# Mutating a nanobody against a barstar domain protein

The target is a barstar (barnase inhibitor) domain-containing protein from Pseudonocardiaceae.

Target sequence: MSAADEQVKAAAEAAFARGAYPHLVNSRPTVDKASTLTAFAEALSFPDYFGHNLDALYDCLTDLSWLPPGEHVLIWPGSDALRKAEPKTYLAIRSVLSDAQRALGPSGRSAGSWRLTVVLPDA

Starting nanobody, numbered sequentially rather than by an antibody scheme: DVQLVESGGGLVQAGGSLRVSCAASGRTSGIYHMGWFRQAPGKEREFVAAIELSYEITYYADSVKGRFTISRDSAKNTVYLQMNSLKPEDTAVYYCAAIERPINPFVTPAGAYDYWGQGTQVTVSS

In silico complex, binder last:
Amino acid sequence: MSAADEQVKAAAEAAFARGAYPHLVNSRPTVDKASTLTAFAEALSFPDYFGHNLDALYDCLTDLSWLPPGEHVLIWPGSDALRKAEPKTYLAIRSVLSDAQRALGPSGRSAGSWRLTVVLPDA
Amino acid sequence: DVQLVESGGGLVQAGGSLRVSCAASGRTSGIYHMGWFRQAPGKEREFVAAIELSYEITYYADSVKGRFTISRDSAKNTVYLQMNSLKPEDTAVYYCAAIERPINPFVTPAGAYDYWGQGTQVTVSS
């Protein structure tokens, strides 16, 4: 097992240790906007109404009501592939992830709520 | 399609160990998780352990943590469940299962799994 694979495994184990739900973005290489949005939708089981655009991504990431209440940890080990292939798309998606994590972070939205944590082991 | 074949079940004394195996054959390239469920008489099938096949991330039910270890041999398309410190409560038919969706096993009901083995009996005597 490689050192990079150990970092992914460690992130999932840390999530388990605190009672969180790790979700891996690993259904396909994330090399463009479409493949990345689909991989996120699969990792977090987005509902059928997901519109496959960045606004829809934000809406789903800040909702999560189809999943059990608690902390959901999105682990994206292949983010470098998108950064290399489409750097502007990568930055736009990173911005959505950062905004969603802040919106559902631990500071002030904790009561009976869904929370989102994003981990990029390869960044 | 995928076929799953379990082996290695049997009778063992409490405190003993047993290893069960699940060999996968057929169109296995689309499988994201493989794992084990168990069913005791008169009870519903319950999750035991799963392994995510890309990073070998392992998932365990609380009732088996620290006692059971799931692993795989990718060269043989085989998943193993090493069961240590066995208790009479572990007596059940153990079923191998596989899923083609990259869904977290802790939030996935048994009915969402695509493929099932025929099961192997594990009996733990006091």

Every structure and binding outcome here is a prediction, with no experimental measurement behind it.

## CDR2 and CDR3 on the target's helix and strand

Q: How would P102→H change the interaction with the target?

A: It likely wouldn't change predicted binding, so the parent sequence stays. In CDR3, P102 rests against target S27, whereas histidine reaches target L24 and N26. Binder E52 loses its hydrogen bond to target N26, and binder I57 leaves target K9, so gains and losses may cancel.

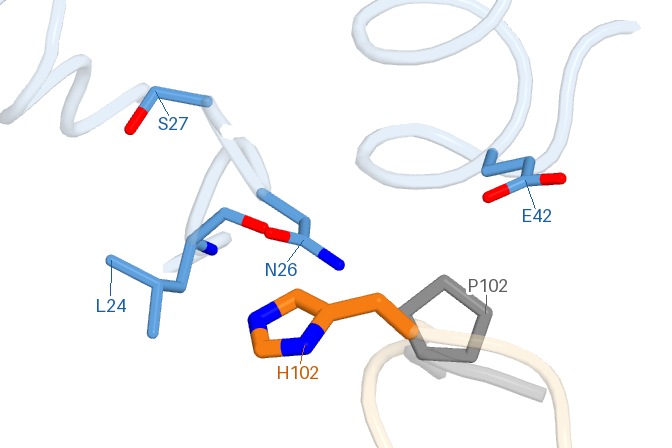
P102→H near target L24, N26, S27 and E42, with the old side chain gray, the new one orange and target residues blue. Only one of the repeated predictions is pictured each time, with dashes for its possible hydrogen bonds; the discussion ignores those that don't recur across predictions.

Q: Say we engineer Y55→W + N104→S into the binder. Gain, loss, or no real change?

A: A large predicted loss, and the pair is dropped. In the parent, Y55 of CDR2 lies against target D5, V8, L24 and P77, while binder N104 hydrogen-bonds to the backbone of target P22 and touches target H23. The mutant cannot be placed reliably. Tryptophan may be too bulky or serine too short, but their effects cannot be separated.

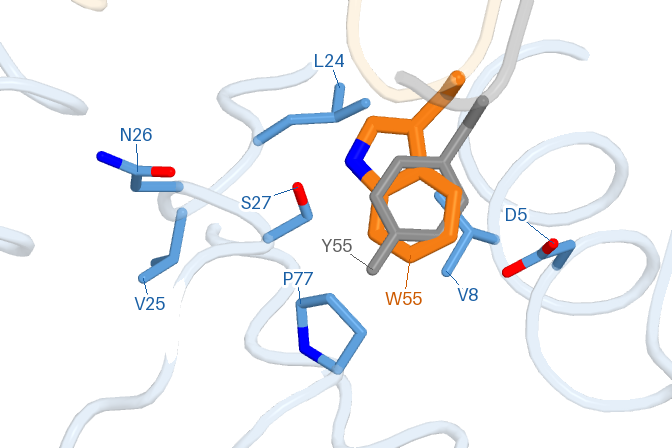
Y55→W among target D5, V8, L24, N26 and P77.

Q: Is binding better after T58→R + P105→Y, or not?

A: Better, the prediction says, and this becomes the parent sequence. Binder T58 only grazes target F16, whereas arginine forms a salt bridge and a backbone hydrogen bond with E13 on the target's helix, despite the nearby positive charge of target K9. Binder position 105 goes from no lasting contact to brushing target E42.

The nanobody shifts, bringing its F106 onto target L24, while its E52 and P102 release target N26 and S27. The charge pairing plausibly helps, though neither mutation is tested alone.

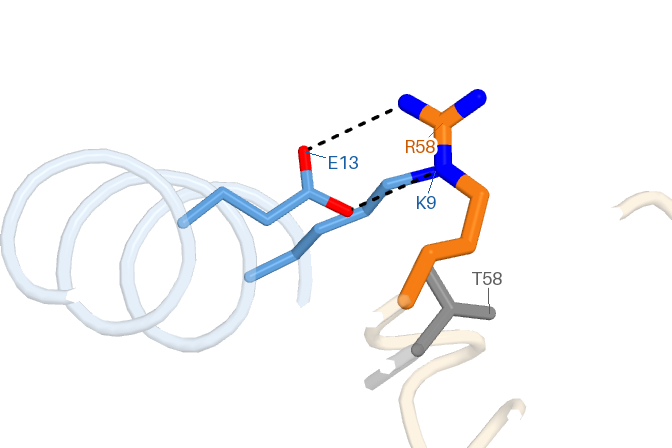
T58→R beside target K9 and E13.

Q: Would Y55→F tighten or loosen the grip on the target?

A: Loosen it, as modelled, so tyrosine stays. Phenylalanine meets the same target residues, D5, V8, L24 and P77, so the contacts don't explain the loss. Only the hydroxyl is missing, which suggests that it suits this partly polar site.

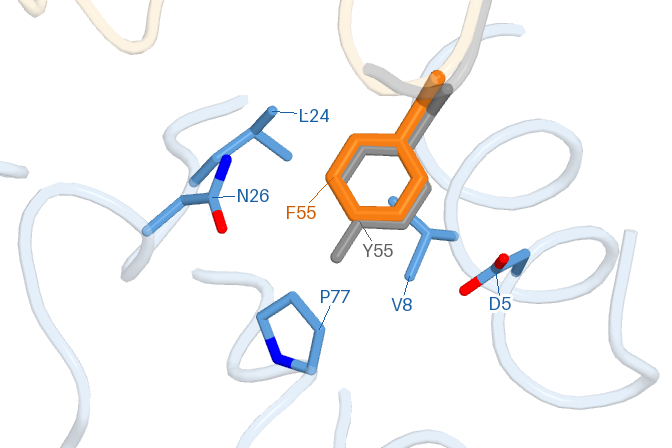
Y55→F with target D5, V8, L24, N26 and P77.

Q: How would I57→K + N104→T change the interaction?

A: It is predicted to weaken greatly, and the parent stands. There, binder I57 sits against target K9, A12 and F16. Binder N104 now shares a backbone-to-backbone hydrogen bond with target L24 and leans on target L24 and N26. The mutant has no dependable pose. Lysine could be a poor match for a hydrophobic patch beside another lysine, but threonine may also contribute.

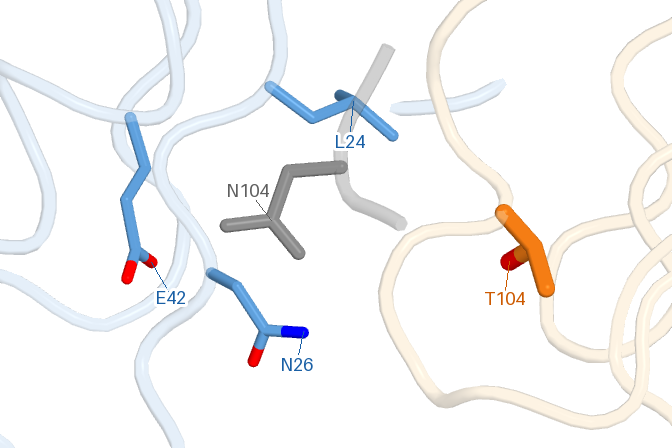
N104→T laid onto the parent's pose, near target L24, N26 and E42.

## CDR3 beside the strand and adjoining loop

Q: Say we put P102→R into the binder. Gain, loss, or no real change?

A: No real change in computed binding, so proline remains. It only skims target R28, while arginine lies along target N26 and S27, and binder N104 adds contacts with target S27 and E42. Extra contact around these loops brings no evident benefit.

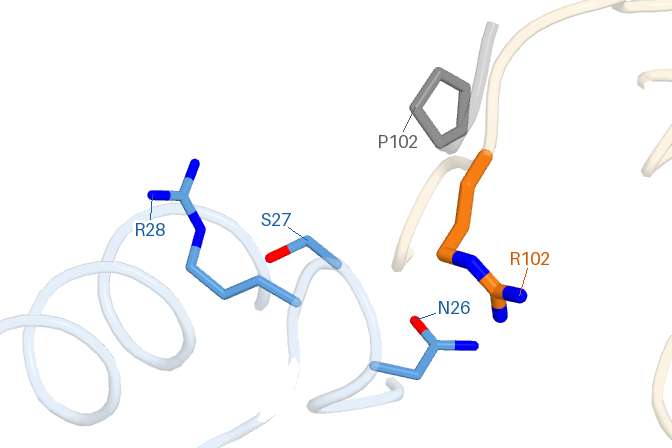
P102→R next to target N26, S27 and R28.

Q: Is binding better after N104→H + P109→R, or not?

A: Yes, predicted binding is better, and both mutations are carried forward. Histidine gives up asparagine's backbone hydrogen bond to target L24 and its contact with target N26, settling against P22 and L24 of the target's strand. Binder position 109 makes no stable contact before or after.

The pose moves. Binder I57 gains target E13 and L24, and binder Y105 gains target Y21. Binder R58 loses its salt bridge, and binder F106 leaves target F16 and P22. A better seat on the strand is a reasonable inference, but an indirect effect of binder R109 cannot be excluded.

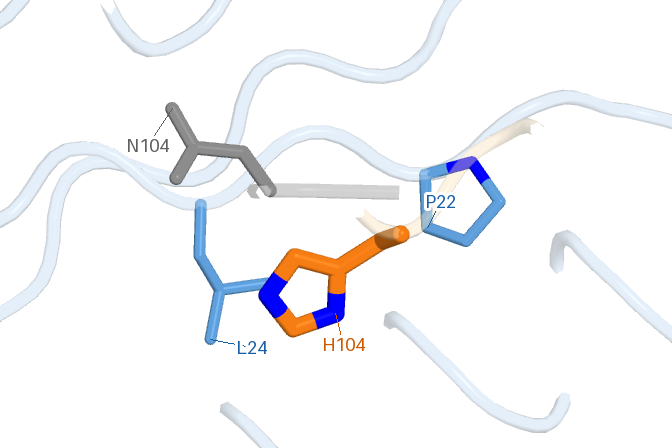
N104→H against target P22 and L24, with the old binder laid onto the new pose.

## Polar contacts at target K9 and N26

Q: Would E56→D tighten or loosen the grip?

A: It is expected to tighten it, and D56 joins the parent sequence. Glutamate only brushes target K9 and E13, whereas aspartate makes a salt bridge and a backbone hydrogen bond with K9. The charge is unchanged, so the shorter side chain probably positions its carboxylate better.

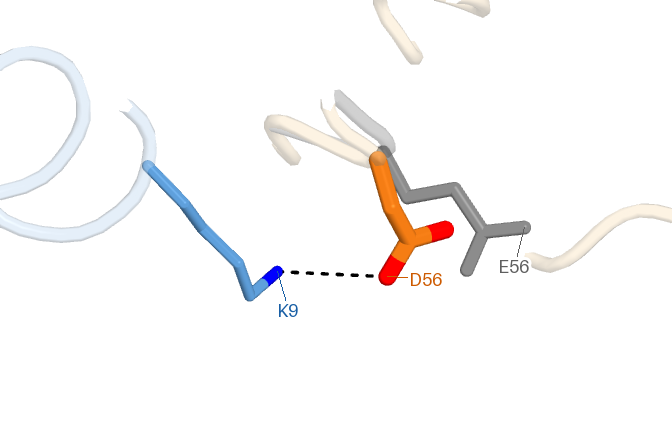
E56→D beside target K9.

Q: How would S54→R + I99→L + P102→D change the interaction?

A: It would strengthen it, by prediction, and all three are kept. Binder S54 has no lasting contact, but the longer arginine hydrogen-bonds to target N26. Binder position 99 stays out of steady contact, and position 102 trades packing against target S27 for a light touch on target L24 and N26. Binder Y59 also gains target A12, and binder Y105 gains target P68. The new hydrogen bond is a plausible contributor, though no mutation is isolated.

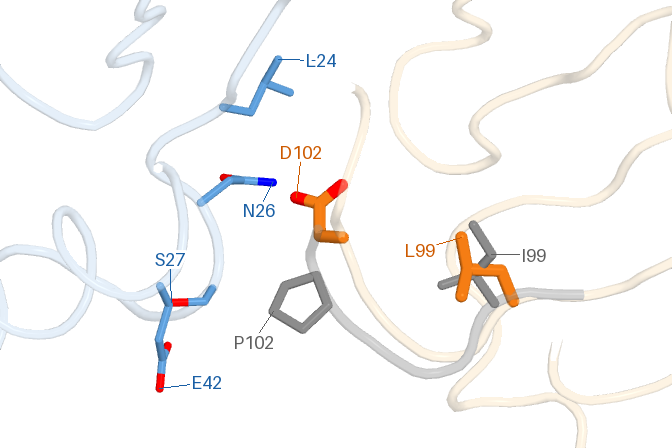
P102→D + I99→L with target L24, N26, S27 and E42.

## The binder's aromatic side chains

Q: Say we introduce Y55→A. Gain, loss, or no real change?

A: A large computed loss, so the parent is retained. Alanine removes the ring that covers target D5, V8, L24 and P77, and no convincing pose remains. As the only mutation, it points to binder Y55 as an anchor.

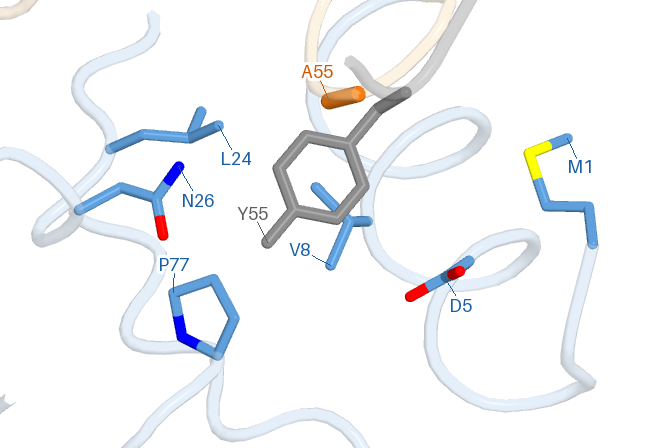
Y55→A laid onto the parent's pose, near target D5, V8, L24 and P77.

Q: Is binding better after Y55→D + I57→Y + H104→V, or not?

A: Not better. It is predicted to be far worse, and none is kept. In the parent, binder Y55 occupies its usual patch, I57 meets target K9 and A12, and H104 meets target P22 and L24. The mutant's placement is too uncertain to read contacts from. Replacing a ring with a charge beside target V8 and L24 is probably costly, although the other mutations may share the blame.

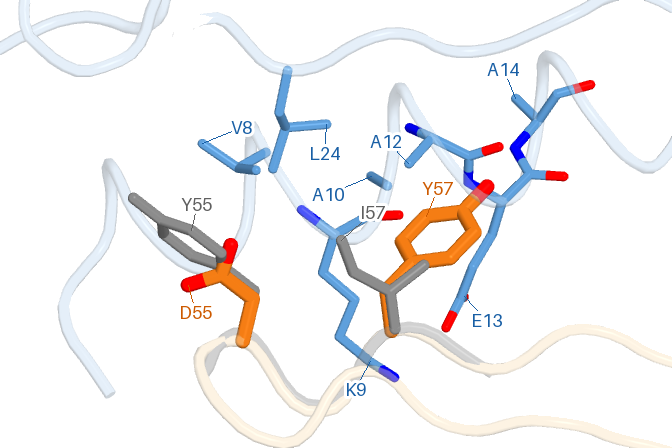
Y55→D + I57→Y laid onto the parent's pose, near target V8, K9, A12, E13 and L24.

Q: Would R58→A + Y105→P tighten or loosen the grip?

A: Loosen it sharply, as modelled, and the parent stays. Binder Y105 lies against target Y21, H23, L67 and P68 and hydrogen-bonds to target S45. Of these partners, proline keeps only Y21 and H23.

Alanine preserves the backbone hydrogen bond to target E13 and removes a like charge near target K9. Yet binder D56 loses its salt bridge, and binder Y59 leaves target A12 and P22. Contacts suffer in both binder loops, so either mutation could matter.

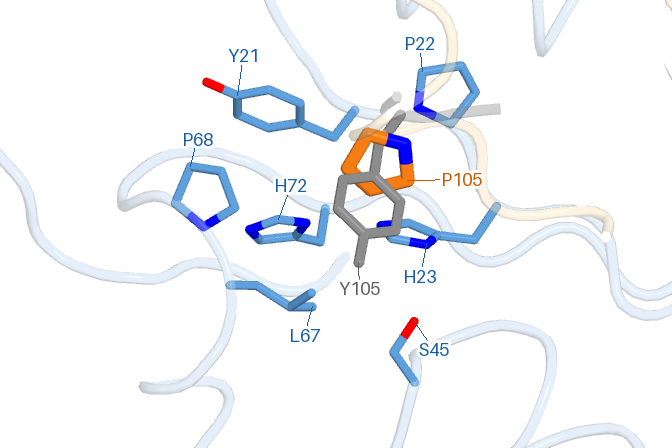
Y105→P among target Y21, H23, S45, L67 and P68.

Q: How would Y55→N + Y59→H change the interaction?

A: It would greatly weaken predicted binding, so both are discarded. The parent's Y55 covers the patch around target V8 and L24, and its Y59 spans target A12, F16 and P22. No trustworthy pose emerges for the mutant. Smaller, more polar side chains probably cover these surfaces poorly, though the share due to H59 is unknown.

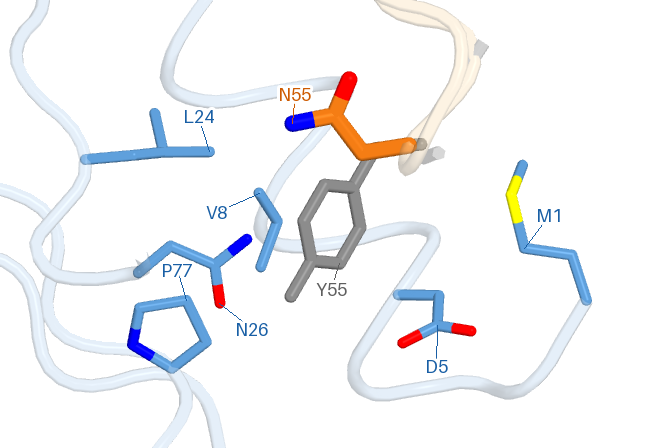
Y55→N laid onto the parent's pose, near target D5, V8, L24 and P77.

Q: Say we engineer in R58→I + Y59→F + H104→I. Gain, loss, or no real change?

A: A predicted loss, leaving the parent in place. Binder I58 keeps the backbone hydrogen bond to target E13, and binder I104 still meets target P22 and L24. Binder F59 holds target F16 but loses A12 and P22. The salt bridge from binder D56 disappears, as does binder Y105's contact with target P68. These losses may explain the decline without identifying the mutation responsible.

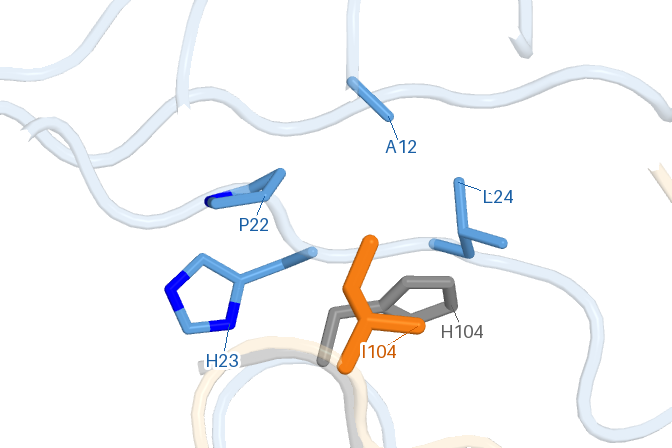
H104→I beside target A12, P22, H23 and L24.

Q: Is binding better after Y105→F + V107→T, or not?

A: No, it is computed to be much worse, and the parent is kept. Phenylalanine lacks tyrosine's hydroxyl, loses the hydrogen bond to target S45 and the surrounding packing, and only skims target P22, H23, A43 and S45. Binder position 107 loses its faint touch on target F16.

The nanobody shifts. Its I57 gains target F16, its H104 trades target P22 for E42 and A43, and its Y59 leaves target A12 and P22. The hydroxyl may hold CDR3 in position, but threonine could also play a part.

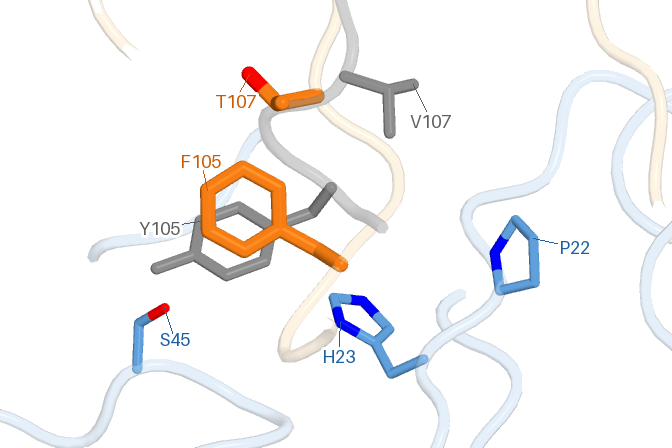
Y105→F + V107→T near target P22, H23 and S45, with the old binder laid onto the new pose.

## The whole interface

The best design carries S54→R + E56→D + T58→R + I99→L + P102→D + N104→H + P105→Y + P109→R. It is predicted to bind far better than the start, with a confidently modelled interface.

Its sequence: DVQLVESGGGLVQAGGSLRVSCAASGRTSGIYHMGWFRQAPGKEREFVAAIELRYDIRYYADSVKGRFTISRDSAKNTVYLQMNSLKPEDTAVYYCAALERDIHYFVTRAGAYDYWGQGTQVTVSS

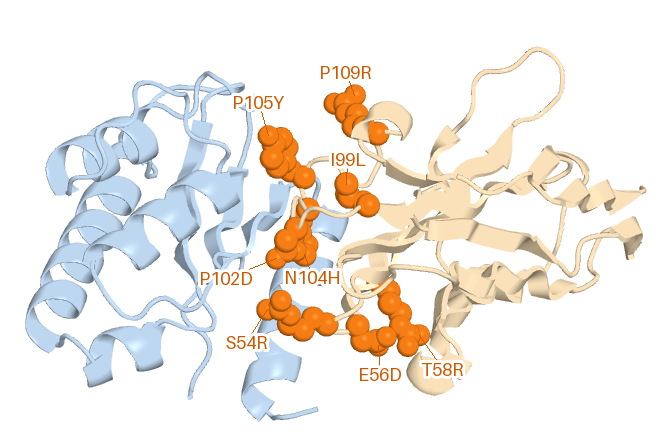
The final complex, with the target pale blue, the binder pale orange and side chains that differ from the start as orange spheres.

The predictions favor aromatic packing supported by well-placed polar contacts. Single mutations give the clearest evidence: tyrosine at binder position 55, over target D5, V8, L24 and P77, and aspartate at 56, paired with target K9.

Combined mutations suggest keeping binder Y105 for its broad packing and its hydrogen bond to target S45. They also support binder I57 and Y59 on the target's helix, H104 on its strand, R54 at target N26 and R58 beside target E13. Binder F47 and T108 lie against target F16 but are untested.

The predictions argue against replacing binder Y55, even with phenylalanine, and, less directly, against replacing binder I57, Y59 or Y105. Adding contacts through histidine or arginine at binder position 102 offers no expected gain.